# A nanobody against bacterial heme oxygenase

The surface this nanobody covered on bacterial heme oxygenase was largely helical, combining hydrophobic side chains, a glycine-rich stretch and a cluster of charges. Every structure and outcome here reflects a prediction model's view of the interface, not a laboratory result.

Target sequence: MTEAKKNAQIDREKVSNENTTEPRTGRVDAPLATVRGKDEVTFAQRLRAETAQAHRFAESTNFVKGILKGVMDLESFANMQAGMYLVYEALEAELDRHKDHPLVSRVYFPVLSRKAALEEDLEFLYGEDWQSKVRSTPARQEYVDRIHWLGDNDPDLLVAHSYTRYLGDLSGGQVIAKIARRSLGLEGPDGLRFFDFEKIDSAKAFKDEYRSRLNNLPLSDLRASEIIDEAKQVFALNQRLFEELEGSWIRTLANCLPLGFNRRKRA

Starting nanobody: EVQLVESGGGLVQPGGSLRLSCVGSGRIYRIDDMGWYRQAPGQEPEFLARINSVRTIYYADSVKGRFTISRDLAKSTVYLQMDYLKPEDTAVYYCNAEIIFDPDDAWGQGTQVTVSS

The two are predicted to dock like this:
Amino acid sequence: MTEAKKNAQIDREKVSNENTTEPRTGRVDAPLATVRGKDEVTFAQRLRAETAQAHRFAESTNFVKGILKGVMDLESFANMQAGMYLVYEALEAELDRHKDHPLVSRVYFPVLSRKAALEEDLEFLYGEDWQSKVRSTPARQEYVDRIHWLGDNDPDLLVAHSYTRYLGDLSGGQVIAKIARRSLGLEGPDGLRFFDFEKIDSAKAFKDEYRSRLNNLPLSDLRASEIIDEAKQVFALNQRLFEELEGSWIRTLANCLPLGFNRRKRA
Amino acid sequence: EVQLVESGGGLVQPGGSLRLSCVGSGRIYRIDDMGWYRQAPGQEPEFLARINSVRTIYYADSVKGRFTISRDLAKSTVYLQMDYLKPEDTAVYYCNAEIIFDPDDAWGQGTQVTVSS
């Protein structure tokens, strides 16, 4: 309650311009019973349904399970944050460049921005010379190049990147930060600002507003399909990023799974 | 997939109390926030209460002081204690869960609460 930010009314254009974090007070998404695909499928529902494999990538969660089980080491965590920095730096540059664009403007929320938080995290994790430790790799460059290509050639499709990155990363950050803090030996917010959307008090309410904005985009059927296809590409780009991360943390994740308490933990 | 099942609804007289439960099953390690919503006939859905995994709680003004949300993390269960019930509390009550790293929510099927003489 005390940390909830009140925003009784959100003007769609004004939300983009005023950096407000609170969706409309008292409004909620329709319950599943009212939207179970009876008469009308919204764009947000279609996006969810048609990217089910993309959700499965996020849900495969070997990286998330590593964090949750406390087996990811600090070096692997910092390397992941470095990759996220390059991606978010590119994405936010293009979103800012296109903040007045007819589609991007409707889902433009500076309060979602992760670049500054990642800079603080990387400075903590690597020290003052952190920029020299953040290196491009083939998968990182491929992702960054796609984002910039869209900014130059088809900014509509930046909506797919914004949706996929931000709403996924917004969900569950406090749980992840708590576990990571304990398992990585971190204190307070140090190294973990990426997971803290400090200007968003309710992730659920914010995601409801974001999905409402998606549902009101003026899209042809073809354009909607193209945004959905780009969201599938975001998953493919993410998968290649994670495949480049060190195999040792993947093996550590496998050891931490509760696959049989009696196998790996008997000493 | 996370599944949510509500229970505890029913008929109650004005001024009475009712306790709703919502049990999560499936990939429950991915559940973060849980909350309660309701929808009365002919009305828009309404937020009631949410509780996160570190037990920070939010209430709608309309139910503050009468409704209490609580959570048993070990059982992946959220509760809604509803006191001093009024006829206008009559609705289908829905459980919702935020899922870690997922832009989508999980919803239960709902449980009917009817407050009438």

Numbering runs sequentially along each chain, without an antibody scheme. At the start, the binder's CDR3 loop reached target Tyr163, Ser171 and Ile176, while its framework rested against target Val28 and Pro31. Each variant was built from and compared with the baseline, the best design so far.

## Arg30 to His, Asp32 to His, Tyr58 to Asp

In this model, these mutations appeared to leave the binder worse at binding. In CDR1, Arg30 had formed a salt bridge with target Glu59, and Asp32 had rested against target Gly172 and Val175. Tyr58 in CDR2 had only grazed the target. The variant could not be placed reliably, leaving the cause unclear, and was discarded.

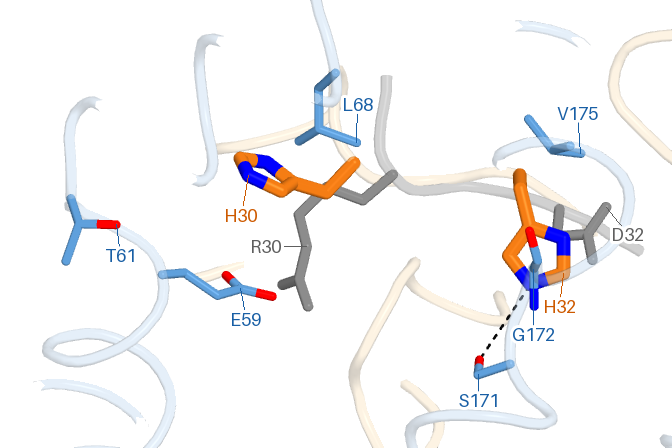
Asp32 to His and Arg30 to His near target Glu59, Gly172 and Val175, with old side chains gray, new ones orange and target residues blue. In every panel, a dashed line is a polar contact in that particular model; the text goes by what most predictions agree on, which may be fewer bonds.

## Arg27 to Gln, Glu98 to Asp

Given these mutations, the model expected improved binding. Binder position 27 in CDR1 made no lasting contact either way. In CDR3, Asp98 kept the salt bridge to target Lys207, added contact with Ser171 and hydrogen-bonded to the Gly172 backbone. The shorter acid may have fitted more snugly, although it was not tested alone. This variant became the baseline.

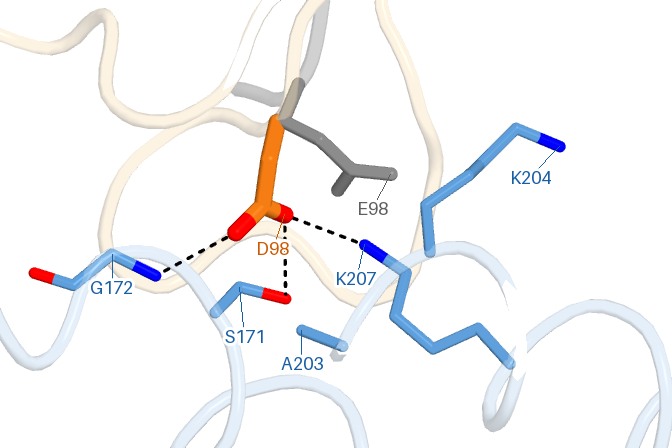
Glu98 to Asp beside target Ser171, Gly172 and Lys207.

## Arg55 to Gly, Ile57 to Thr

Following these mutations, predicted binding was essentially unaltered. Both original CDR2 residues had merely brushed target Val15, and their replacements made no persistent contact. Such peripheral side chains probably contributed little. The baseline stayed.

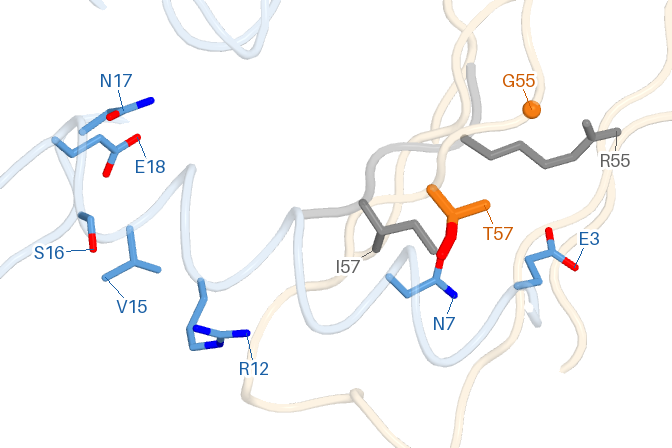
Ile57 to Thr and Arg55 to Gly near target Val15 and Glu18.

## Asn96 to Asp, Phe101 to Tyr

In the model, this pair left the binder far worse at binding, with no dependable pose. In CDR3, Asn96 had touched target Lys204, while Phe101 had nestled against target Val64 and Ile176. A tyrosine hydroxyl could be costly among such nonpolar neighbors, but the new charge at 96 might also have mattered. Neither mutation was kept.

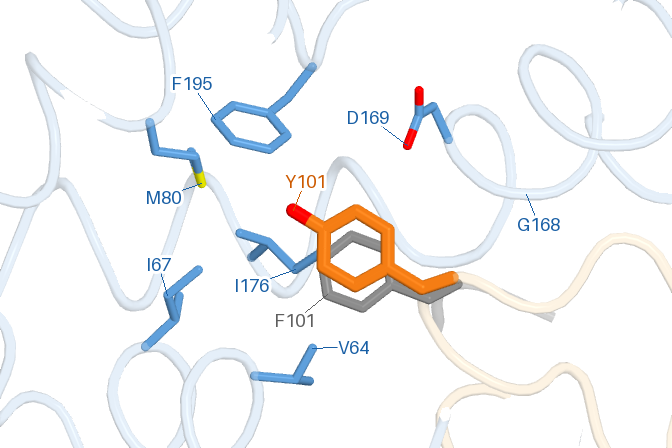
Phe101 to Tyr among target Val64, Ile67, Ile176 and Phe195.

## Arg55 to Phe, Thr56 to Ile, Ile99 to Tyr

With these mutations, the model expected greatly diminished binding. The CDR2 positions, 55 and 56, and position 99 in CDR3 made at most glancing contact before and after. The binder shifted, however, and despite gains elsewhere its Arg30 lost hold of target Glu59 and Leu68. The added bulk may have disturbed the loops. The baseline stood.

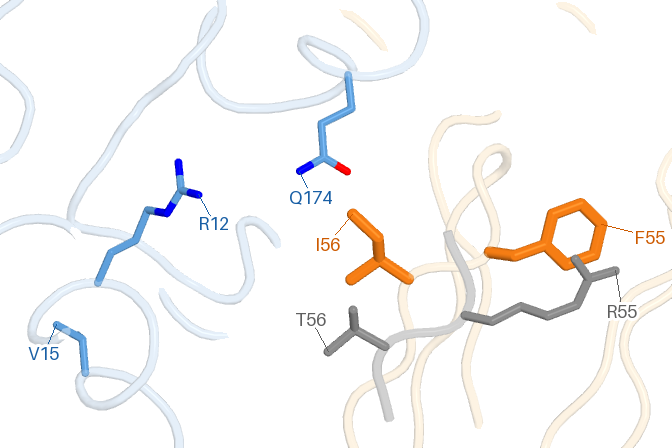
Arg55 to Phe and Thr56 to Ile near target Arg12, Val15 and Gln174.

## Phe101 to Met, Asp102 to Leu, Asp104 to Asn

After these CDR3 mutations, predicted binding was enhanced. Flexible Met101 preserved the contact with target Ile176 and the backbone hydrogen bond to Ser171, exchanging Val64 for Asp169 and Phe195. Leu102 reached beyond target His55 to Ala58 and Glu59. Asn104 retained the hydrogen bond to target Tyr163 and added bonds to Thr51 and the backbones of Arg48 and His55.

Removing an acid near Glu59 plausibly eased repulsion, and an amide, unlike a carboxylate, can donate hydrogen bonds. The pose also shifted, with binder Arg30 trading its salt bridge for backbone hydrogen bonding, so no single mutation could be credited. All three entered the baseline.

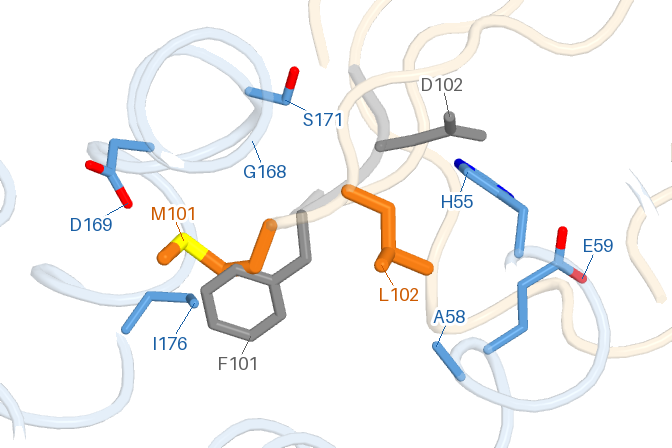
Phe101 to Met and Asp102 to Leu near target His55, Glu59 and Ile176.

## Arg30 to Ser, Asp98 to Asn, Leu102 to Lys

These mutations appeared to make the modelled binder much worse at binding. Ser30 lost arginine's contacts with target Ala58, Glu59 and Val64. Asn98 replaced salt bridges to target Lys204 and Lys207 with a hydrogen bond to Lys207. Lys102 gave up leucine's contacts with target Ala58 and Glu59, suggesting that opposite charge was no substitute for fit. The variant was dropped.

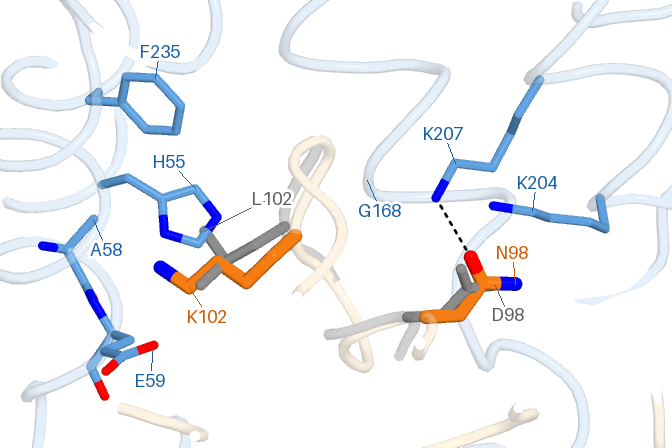
Leu102 to Lys and Asp98 to Asn near target His55, Glu59, Lys204 and Lys207.

## Asp32 to Asn, Asp98 to Ser

Given this pair, the model expected about the same binding. Asn32 stayed against target Gly172 but lost Val175, and Ser98 gave up the salt bridges to target Lys204 and Lys207. Those bridges were apparently dispensable in this combination, perhaps because water competes well for surface charges. The baseline was retained.

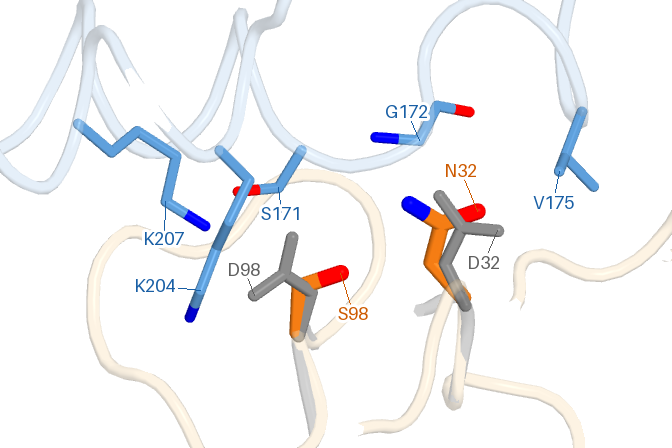
Asp32 to Asn and Asp98 to Ser near target Gly172, Val175, Lys204 and Lys207.

## Tyr58 to Asn, Pro103 to Lys

Following these mutations, predicted binding was sharply reduced, and no convincing pose emerged. Binder Tyr58 had lacked stable contacts, whereas Pro103 in CDR3 had been enclosed by target His55, Tyr163, Thr164, Leu167 and Phe235. A long, charged lysine probably suited that pocket poorly and would also loosen the loop. Both mutations were discarded.

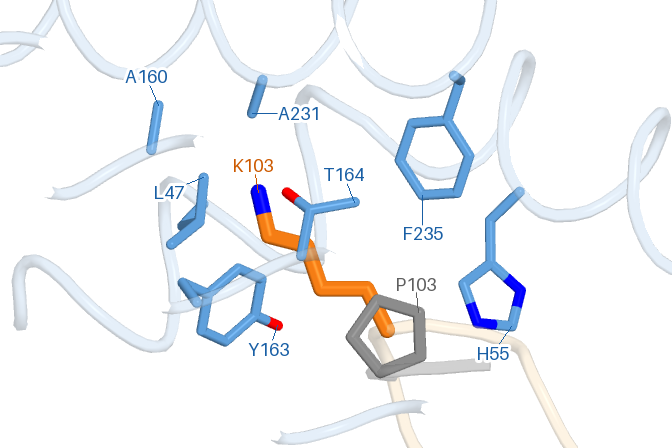
Pro103 to Lys, laid onto the baseline pose, near target His55, Tyr163 and Phe235.

## Arg30 to Tyr, Asn96 to Glu, Pro103 to Gln

In this model, the variant appeared far worse at binding and could not be positioned reliably. Arg30 had hydrogen-bonded to the target backbone at Ala58 and Glu59, and Asn96 to target Lys204. Even uncharged glutamine may have been a poor replacement for the compact ring of Pro103, though the other mutations confounded that reading. The baseline remained.

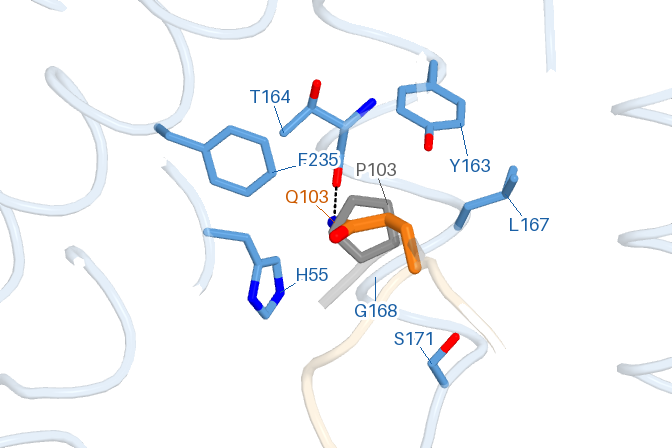
Pro103 to Gln among target Tyr163, Thr164, Leu167 and Phe235.

## Asp98 to Glu, Met101 to Phe, Leu102 to Asp

Given these reversions to starting residues, the model expected much weaker binding. Glu98 paired with target Lys207 but lost Lys204. Phe101 still made good hydrophobic contacts, with target Val64, Ile176 and Phe195. Asp102 lost target Ala58 and Glu59, consistent with that helix preferring a nonpolar partner. The pose shifted, and the reversions were not kept.

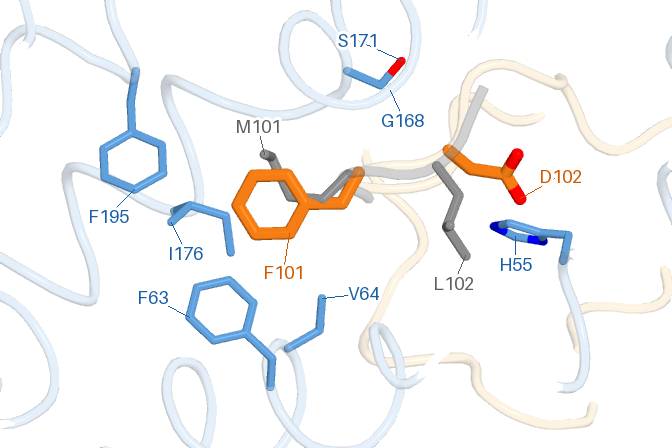
Met101 to Phe and Leu102 to Asp near target His55, Val64, Ile176 and Phe195.

## Arg30 to Lys, Tyr58 to Ile, Asp105 to Glu

After these mutations, computed binding fell steeply. Lys30 held none of arginine's contacts, and Ile58 only skimmed target Ser202. In CDR3, Glu105 kept salt bridges to target Lys204 and Arg211 but lost Lys207, and the binder moved. Conserving charge seemed insufficient when side-chain geometry changed. The baseline was unchanged.

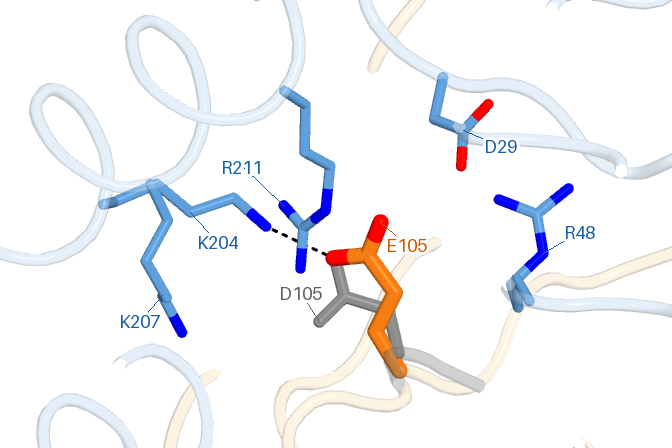
Asp105 to Glu beside target Lys204, Lys207 and Arg211.

## Tyr58 to Ser, Ile99 to Val, Asp105 to Arg

In the model, these mutations left the binder far worse at binding, without a trustworthy pose. Tyr58 had made no regular contact, and Ile99 had leaned on target His55. Repulsion was a likely cause, since arginine replaced an aspartate paired with target Lys204, Lys207 and Arg211. The variant was set aside.

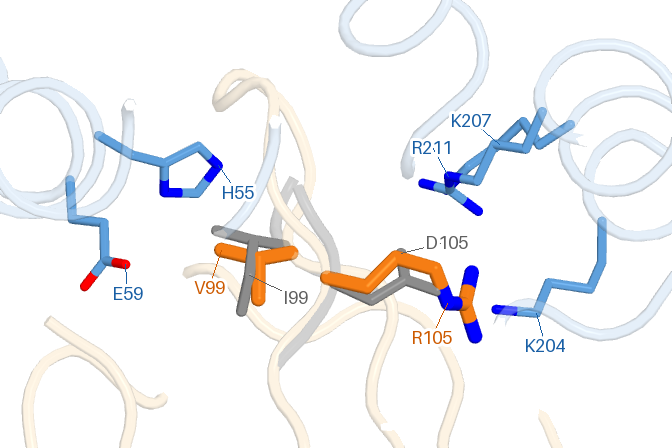
Asp105 to Arg and Ile99 to Val, laid onto the baseline pose, near target His55, Lys207 and Arg211.

## Leu102 to Asn, Asn104 to Leu, Asp105 to Tyr

Given these CDR3 mutations, the model expected severely diminished binding and found no reliable pose. Asn102 put a polar group where leucine had met target Ala58. Leu104 could not reproduce the side-chain hydrogen bonds to target Thr51 and Tyr163, and Tyr105 removed the charge facing the target's basic cluster. Any of these could have contributed, and none was kept.

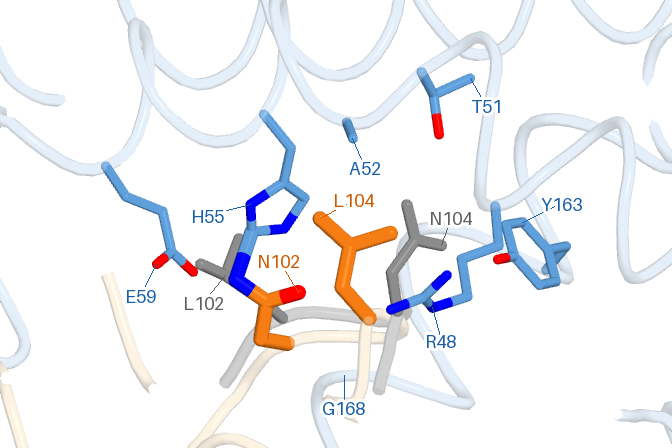
Leu102 to Asn and Asn104 to Leu near target Thr51, His55, Glu59 and Tyr163.

## Arg30 to Leu, Arg50 to Tyr, Tyr59 to Ile

Following these mutations, predicted binding was enhanced. Leu30 lay against target Glu59 without arginine's hydrogen bonds. In CDR2, Tyr50 preserved the hydrogen bond to target Ser202 and the contact with Lys204, while Ile59 lost only faint contacts. The pose shifted, bringing binder Met101 against target Ile67. Removing a positive charge beside Lys204 may have helped, but the contacts did not clearly explain the gain. This variant became the baseline.

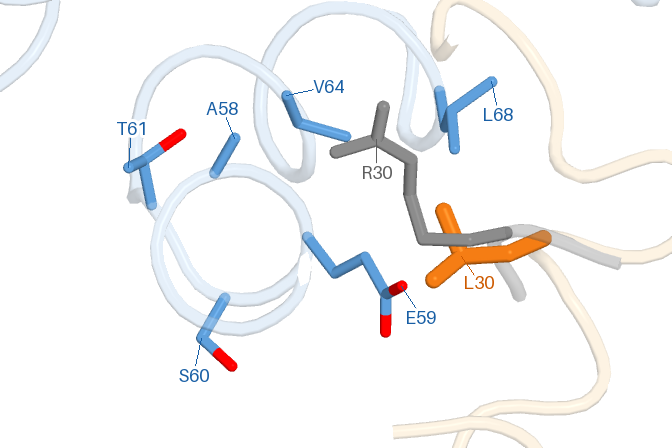
Arg30 to Leu near target Ala58, Glu59 and Val64.

## What the predictions favored

That last baseline was the best design overall, with a confidently modelled interface and far better predicted binding than the start. It carried the substitutions Gln27, Leu30, Tyr50, Ile59, Asp98, Met101, Leu102 and Asn104.

Final nanobody: EVQLVESGGGLVQPGGSLRLSCVGSGQIYLIDDMGWYRQAPGQEPEFLAYINSVRTIYIADSVKGRFTISRDLAKSTVYLQMDYLKPEDTAVYYCNADIIMLPNDAWGQGTQVTVSS

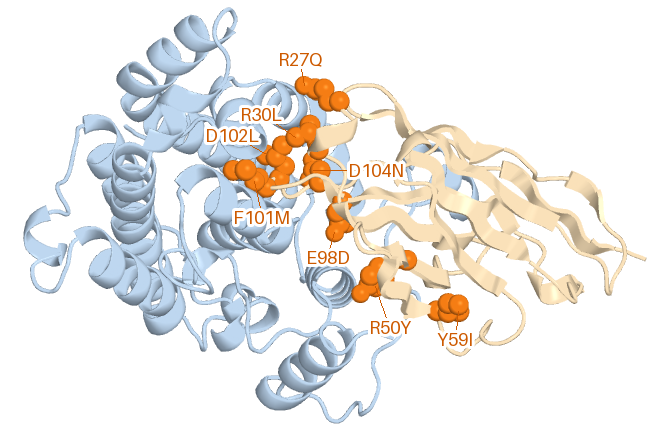
The final complex, with the target pale blue, the binder pale orange and side chains that differ from the start as orange spheres.

Because mutations came in groups, individual preferences remained inferences. The predictions favored an interface carried by CDR3, with nonpolar Ile100 and Met101 against target Ile176, Leu102 along the target's His55 to Glu59 helix, and compact Pro103 in the pocket by target Tyr163 and Phe235. Beyond these, they favored an amide at binder position 104 for hydrogen bonding and a short acid at 105 facing target Lys207 and Arg211. Binder position 98 accepted aspartate or serine, and position 30 needed no positive charge.

The predictions argued against variants with tyrosine at binder position 101, polar or charged residues at 102 or 103, an acid at 96, or any tested replacement of Asp105.